The starting design is a 65-residue minibinder set against an alpha/beta domain hydrolase from Weeksellaceae, whose sequence here may cover just one domain.

Target: MKKKLLWILILGLIIISCKQRKTEMKEKIIKTNGIELCTESFGNKKNPAILLVAGATVSMLYWDTEFCQQLSEKGFFVIRYDNRDVGKSTNYEPGSTPYDIVDLTNDAISILDGYKIDKAHFVGISLGGLISQIASIKFADRVNSLTLMSSGPWGDSDPTIPEMDTSILDFHSKAGTVNWTNEDSVVTI

Starting binder: MSEDDFKIEEIEVDVDGKKRRVKVATVKKDGRIVVIINMPRFDSNDMILILPTPDGKFVAIRLKR

Predicted starting complex, target first:
């Protein structure tokens, strides 16, 4: 066999192998609380789990596929999902919302149960941040860490929601005093 | 500090092959708490998610808009 042809074959195999190393997305429907929740996972189930919780009316695709793949390549098992009334999860008739934020939080925990995961890192944006904060209080043993994006504490006027943990309130207060600027985070390389 | 371990630190992370310094606010309680990423810019079109890794370091990934 010509050495030139051998190198072409070897390079072709390397390219195919690199493409085949991309994390495969896996769909799983979780049936819980009389509803169905569409979930998608990325990476090795043996790795530390991340649950990505989207905001109101926003599908799991807010966490785009490349983002989820990159997270999984960093050594995580990544789960995104559609909340009720979104995407492929159970939808209700317009004007009907027979659930509250505590129900949405229980849904998030049910996803961990459906994956047989004891604890996860919760990452939530907007409403998903509120869900994640409630989970960290109500189901503290199921939460490894809490990452909040565009989300703050909830008010005291809703009696169905647990009172905000004082450590989380103090965190929001202290974090509000910090000068958060991305311009300071770039150093000439 | 009390039973809560609030910490603000500047860390260096690799985002898309470029080094960046970001501020991270964390709260630890009973060893189970909370990494909060760059708060003031989360409503921008270009956010960076920071997560703890099992080896006690951080990973940073750009969330594109």
């Amino acid at each position: 066999m010509k050495k030139k042809l051998l190198w072409i074959l070897i390079l072709g195999l390397i390219i195919i192998s690199c493409k085949q190393r991309k994390t495969e997305m896996k769909e799983k429907i979780i049936k819980t609380n009389g509803i169905e929740l569409c979930t998608e996972s990325f990476g090795n189930k043996k790795n530390p789990a991340i649950l990505l919780v989207a905001g109101a009316t926003v599908s799991m695709l807010y966490w785009d596929t490349e983002f989820c793949q990159q997270l999984s390549e960093k050594g995580f098992f990544v789960i995104r999902y559609d909340n009720r009334d979104v995407g492929k999860s159970t939808n209700y008739e317009p004007g009907s919302t027979p659930y509250d934020i505590v129900d949405l939080t229980n849904d998030a925990i049910s996803i961990l149960d459906g994956y047989k995961i004891d604890k996860a890192h919760f990452v939530g944006i907007s409403l998903g941040g509120l869900i994640s904060q409630i989970a960290s209080i109500k189901f503290a043993d199921r939460v490894n860490s809490l990452t909040l994006m565009s989300s703050g504490p909830w008010g005291d006027s809703d009696p169905t929601i647990p009172e905000m943990d004082t450590s989380i309130l103090d965190f929001h207060s202290k974090a509000g005093t910090v000068n958060w600027t991305n311009e300071d985070s770039v150093v000439t390389i | 500090m009390s039973e809560d371990d609030f910490k603000i630190e500047e860390i260096e992370v690799d985002v898309d092959g470029k080094k960046r310094r970001v501020k991270v606010a964390t709260v630890k309680k009973d060893g189970r708490i909370v990494v909060i990423i760059n708060m003031p810019r989360f409503d921008s079109n270009d956010m960076i998610l920071i997560l703890p890794t099992p080896d006690g370091k951080f990973v940073a990934i750009r969330l594109k808009r």

The binder's third strand pairs with the target through a backbone hydrogen bond from V35 to target L146. Its fourth and fifth strands cover a largely hydrophobic surface that includes target I50, F67, L71, F76 and V123, while binder F6, A25 and V27 gather around target F171. All structures and binding effects described here are computed, and however plausible, none has been measured.

Each step alters the parent, meaning the best design so far.

## Step 1: E3L/I61V

Binder E3, in a loop, has no lasting target contact, while I61 on strand 5 rests against target helix residues F67, Q70, L71 and K74. The pair is predicted to be beneficial and is carried forward. V61 keeps the same partners, and L3 reaches target D170 and K74. Either the added contact or an easier fit against the helix could be responsible.

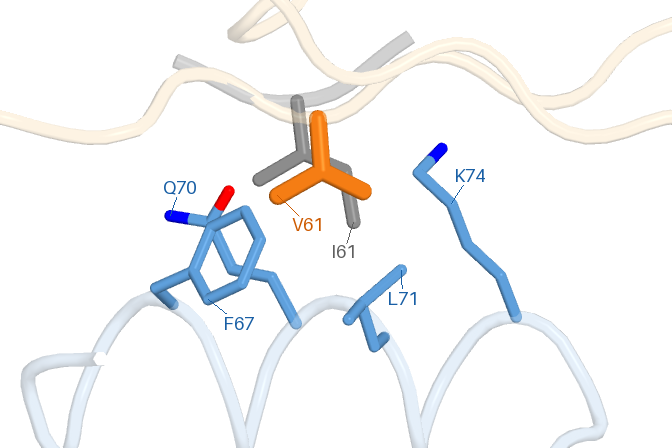
I61V beside target F67, Q70, L71 and K74, with the old side chain gray, the new one orange and target residues blue. Only one of the repeated predictions is pictured each time, with dashes for its possible hydrogen bonds; the text goes by what most predictions agree on, which may be fewer bonds.

## Step 2: L49V/L51I

On strand 4, L49 touches target F67, L71, V123 and T147, and L51 touches target I50 and F76. This variant is predicted to bind better and becomes the parent. V49 now meets target F67, V123 and M149, I51 adds target H121, and the binder shifts so that its own I50 makes a backbone hydrogen bond to target T147. Beta-branched side chains favor strands, which may help this one settle against the target.

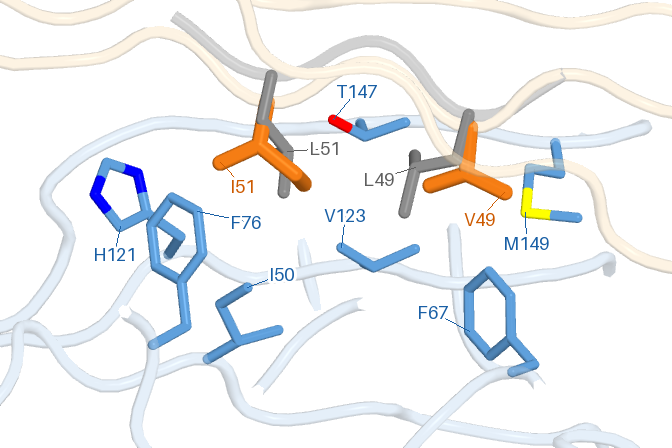
L49V/L51I among target I50, F67, F76, H121, V123, T147 and M149.

## Step 3: K23L/V35H

Binder K23 lies against target W180, and V35 shares a backbone hydrogen bond with target L146. The changes are predicted to be neutral, so the parent stays. L23 loses the tryptophan contact, H35 leans on target L146 without the hydrogen bond, and binder I37 gains target L148. These losses and gains may cancel.

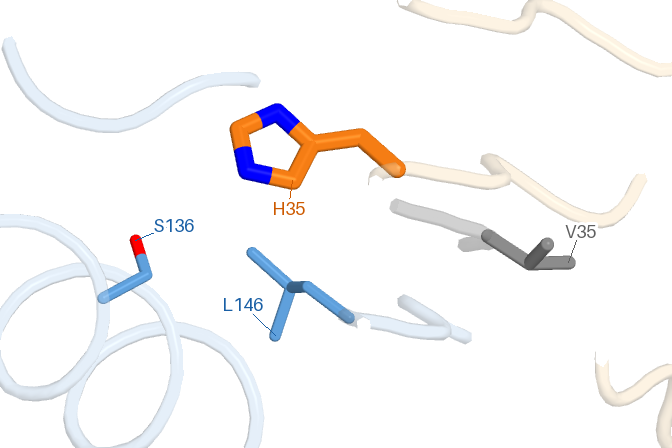
V35H near target S136 and L146, with the old binder overlaid on the new pose.

## Step 4: I36M

In the parent, I36 on strand 3 touches target V187. With methionine, the design is expected to bind about as well, and the change is not kept. The binder moves and M36 pairs its backbone with target L146 and L148, so added hydrogen bonds in a model need not bring a net gain.

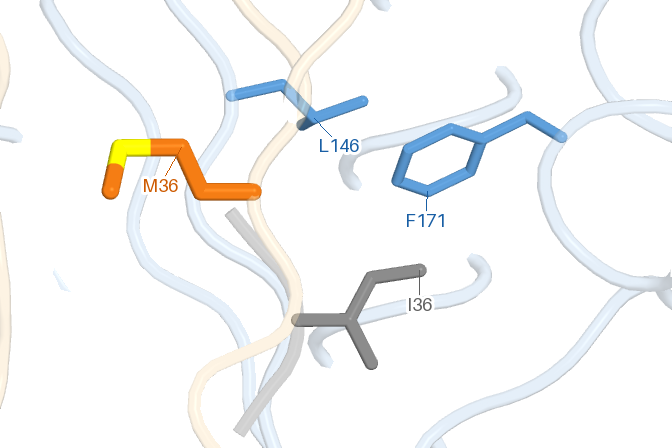
I36M near target L146 and F171, with the old binder overlaid on the new pose.

## Step 5: L63W

Binder L63 sits against the target aromatics Y62, W63 and F67. Predicted binding is essentially unchanged, and leucine stays. The new tryptophan keeps those partners and adds target M149. Other contacts form as the pose adjusts, but binder V49 loses target V123, suggesting that the extra bulk mostly redistributes packing.

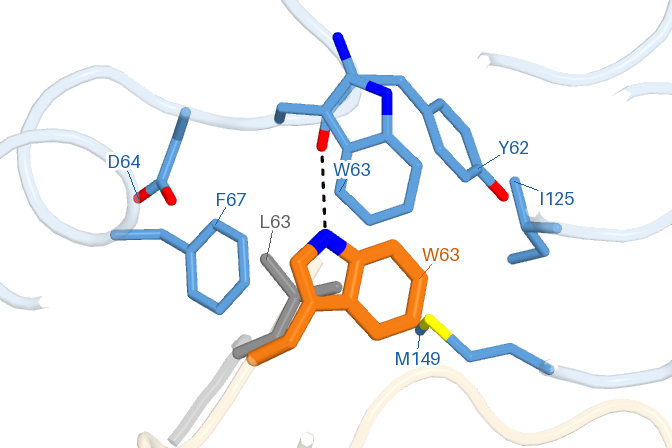
Binder L63W beside target Y62, W63, F67 and M149.

## Step 6: V35A/I51S

Binder V35 pairs with the backbone of target L146, and I51 nestles among target I50, F76 and H121. The variant is expected to be a far weaker binder and is dropped. It cannot be placed reliably on the target, so its contacts are unknown. Serine probably suits the hydrophobic site poorly, and alanine favors strands less than valine does, but the effects cannot be separated.

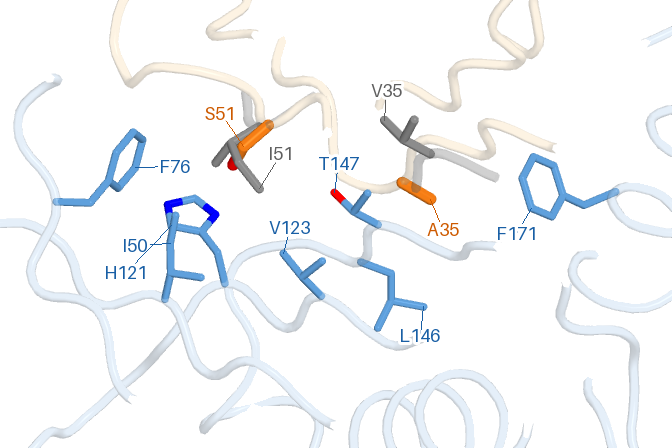
V35A/I51S with target I50, F76, H121, V123, L146 and T147.

## Step 7: L3P/V27S

In the current parent, L3 no longer holds a target contact, and V27 only grazes target T188. The pair is predicted to be neutral and is left behind. Neither new residue engages the target steadily, though binder R32 comes to rest on target N144. Both changed positions seem peripheral in this pose.

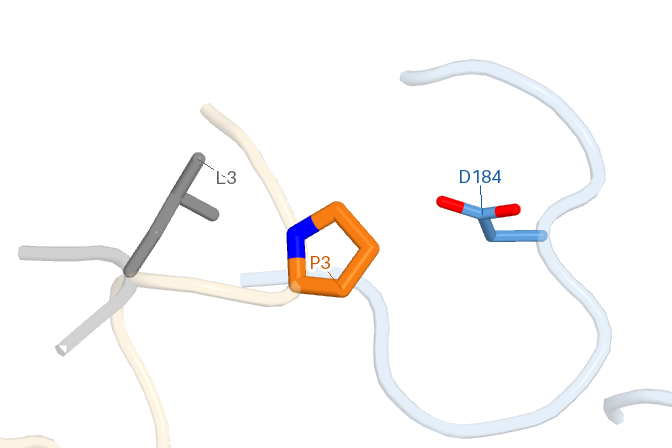
L3P with target D184, with the old binder overlaid on the new pose.

## Step 8: V34E/I37E

On strand 3, V34 touches target T188, while I37 skims target T147, L148 and M149. The design is predicted to bind much like the parent, which is retained. E34 lies against target L146, and E37 makes only glancing contact. Binder K64 gains a salt bridge to target E66 as V49 loses target V123. The shifted pose may spare the glutamates the cost of burial.

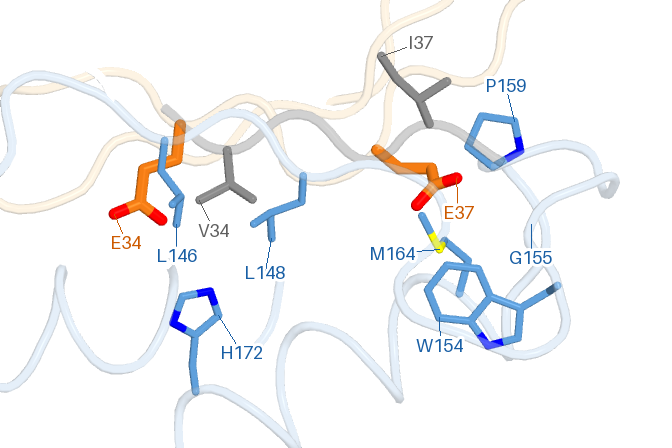
V34E/I37E with target residues including L146 and L148, with the old binder overlaid on the new pose.

## Step 9: N38I

Binder N38, in the loop after strand 3, has no stable partner on the target. Isoleucine here is predicted to be beneficial and joins the parent. In a shifted pose, I38 contacts target T147 and forms a backbone hydrogen bond with target L148. A hydrophobic, strand-favoring residue plausibly helps extend the pairing between the chains.

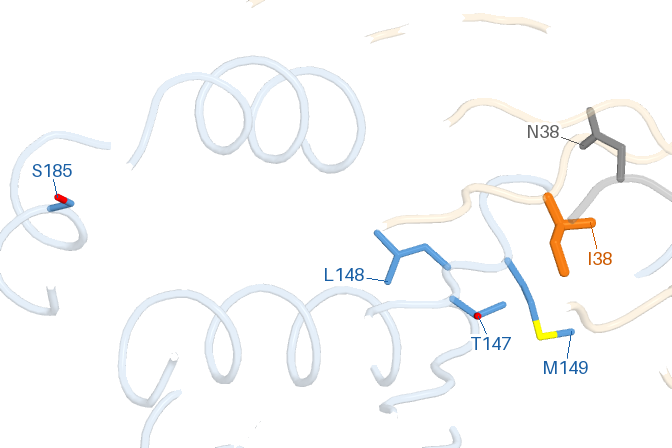
N38I beside target T147, L148, M149 and S185.

## Step 10: R32I/I33P

Early in strand 3, R32 only brushes target N144, and I33 makes no sustained contact. The result is expected to be a stronger binder, and both changes are kept. I32 tucks against target S136, A140, V143 and S145. P33 touches target S145 and hydrogen-bonds to the backbone of target L146, necessarily through its carbonyl because proline has no amide hydrogen. Binder R65 also bonds to the backbone of target Y62. The likely gain is a better-anchored strand 3.

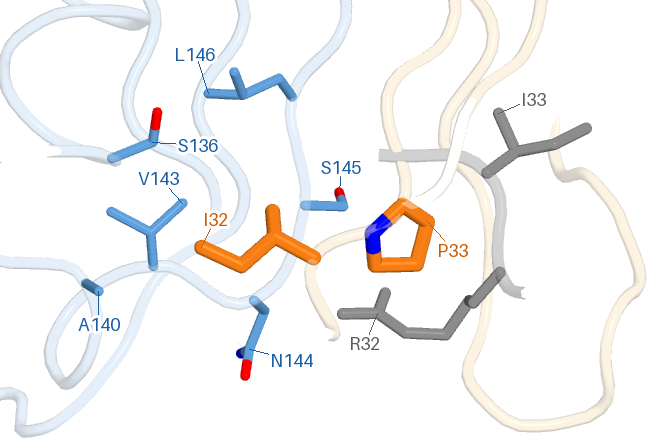
R32I/I33P among target S136, A140, V143, N144, S145 and L146, with the old binder overlaid on the new pose.

## Step 11: V35F

Binder V35 now makes backbone hydrogen bonds with target L146 and L148. Phenylalanine is predicted to be strongly deleterious and is rejected. Those bonds survive, but the pose moves, binder I32 loses target S136, and R65 alters its bond to target Y62. The contacts do not fully explain so large a loss. The ring may fit this pose poorly, although histidine was tolerated alongside K23L in an earlier parent, so bulk is not always penalized.

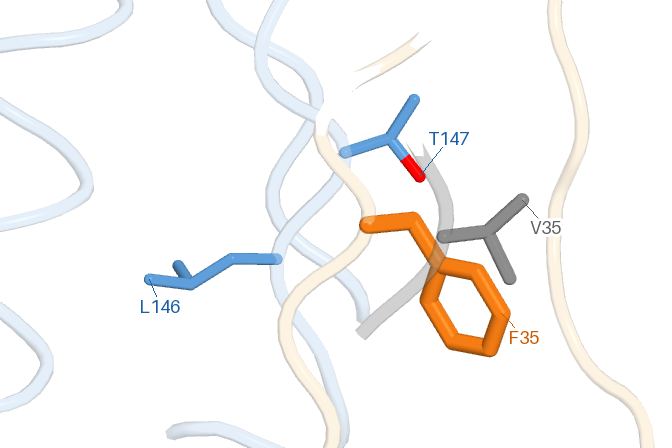
V35F beside target L146 and T147.

## Step 12: I32R

This change restores arginine where I32 contacts target S136, A140, V143 and S145, leaving P33 in place. The design is predicted to bind worse, so isoleucine stays. R32 hardly reaches target N144, and binder P33 and V34 lose their hold on target L146, although F6 and I8 find contacts elsewhere. This isolates a contribution from position 32, where a compact hydrophobic side chain probably helps seat its neighbors too.

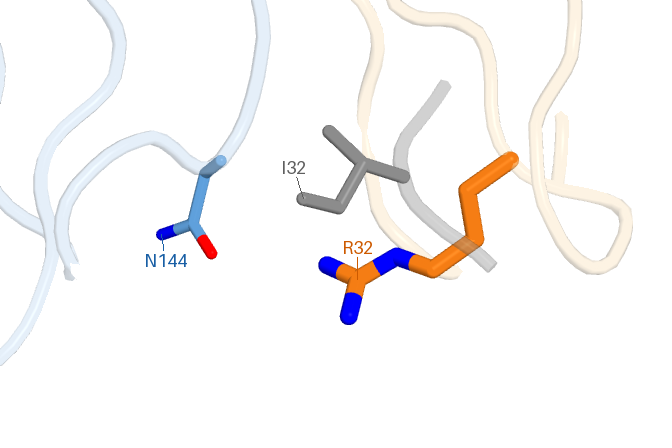
I32R near target N144, with the old binder overlaid on the new pose.

## Step 13: M1L/I36L

Binder M1 lightly touches target W180, and I36 rests on target L148. A weaker binder is expected, and neither change is kept. L1 grazes target Q133, and L36 still meets target L148. Binder D14 and A60 gain backbone hydrogen bonds to target K74, while V49 loses target V123. Losing beta-branching is a doubtful explanation, since I36M was neutral earlier, and the cause remains unclear.

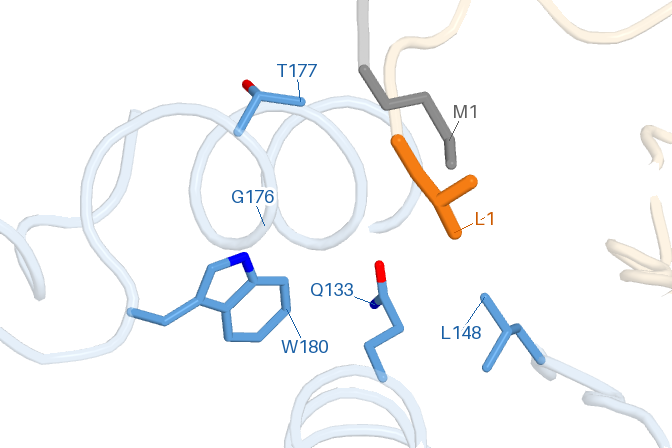
M1L with target Q133, L148, G176, T177 and W180.

## Step 14: A25P/F58Y

Neither A25 on strand 2 nor F58 on strand 5 consistently touches the target in this parent. Together the changes are predicted to be deleterious, and they are discarded. P25 meets target F171, while Y58 stays out of contact. Despite gains elsewhere, binder I32, V49 and I51 lose target S136, V123 and F76, respectively. Proline may distort the binder's sheet, though the tyrosine cannot be ruled out.

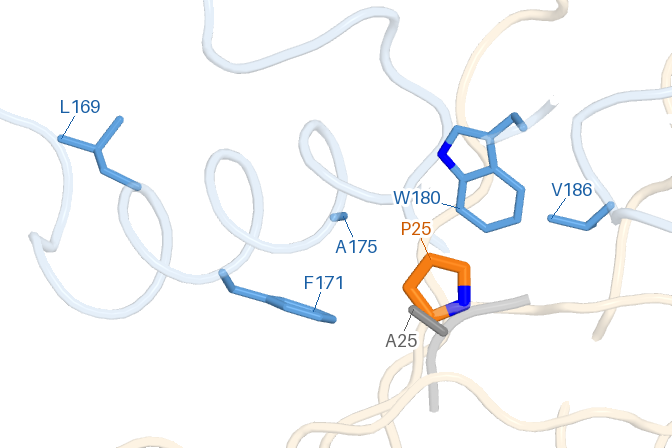
A25P with target L169, F171, A175, W180 and V186.

## Step 15: K64R

Binder K64, in the terminal loop, forms a salt bridge with target E66. The swap is predicted to be neutral, and lysine remains. R64 only skirts target D64 and E66, and binder R65 loses its bond to the backbone of target Y62. These polar contacts appear to contribute little, perhaps because water competes for them.

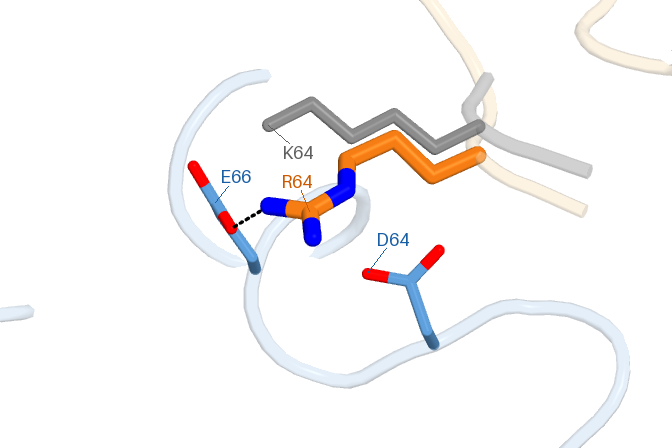
K64R beside target D64 and E66.

## What this target wants

The best design is the one from step 10. It carries E3L/R32I/I33P/N38I/L49V/L51I/I61V and is predicted to bind far better than the start.

Final binder: MSLDDFKIEEIEVDVDGKKRRVKVATVKKDGIPVVIIIMPRFDSNDMIVIIPTPDGKFVAVRLKR

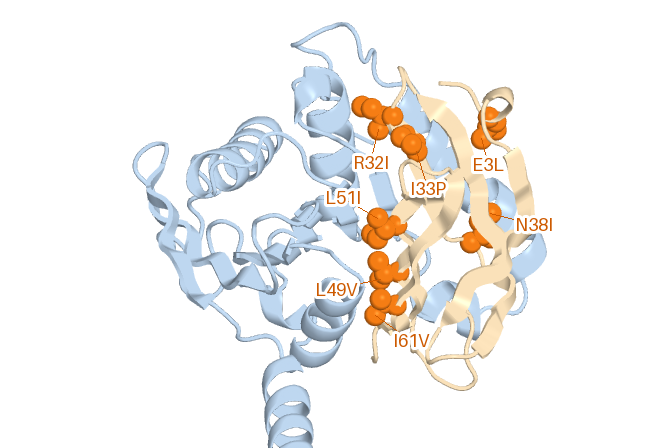
The final complex, with the target pale blue, the binder pale orange and side chains that differ from the start as orange spheres.

The predictions favor a binder strand paired with target L146 and L148, here through the backbones of P33, V35 and I37. Along this stretch they favor a compact hydrophobic residue at 32, facing target A140 and V143, along with valine at 35 and isoleucine at 38. Neither I38 nor L3 keeps a steady contact in the final model, so any continuing benefit from them may be indirect.

They also favor aliphatic side chains over the target's hydrophobic surface: binder V49 against target F67, V123 and M149, binder I51 against target I50, F76 and H121, and binder V59, V61 and L63 along the target's helical region. A larger ring at binder position 63 offers no predicted gain, and the salt bridge at 64 appears dispensable.

The clearest things to avoid are phenylalanine at 35 and arginine at 32. The predictions also disfavor V35A/I51S strongly, as well as M1L/I36L and A25P/F58Y, although that evidence applies only to the pairs.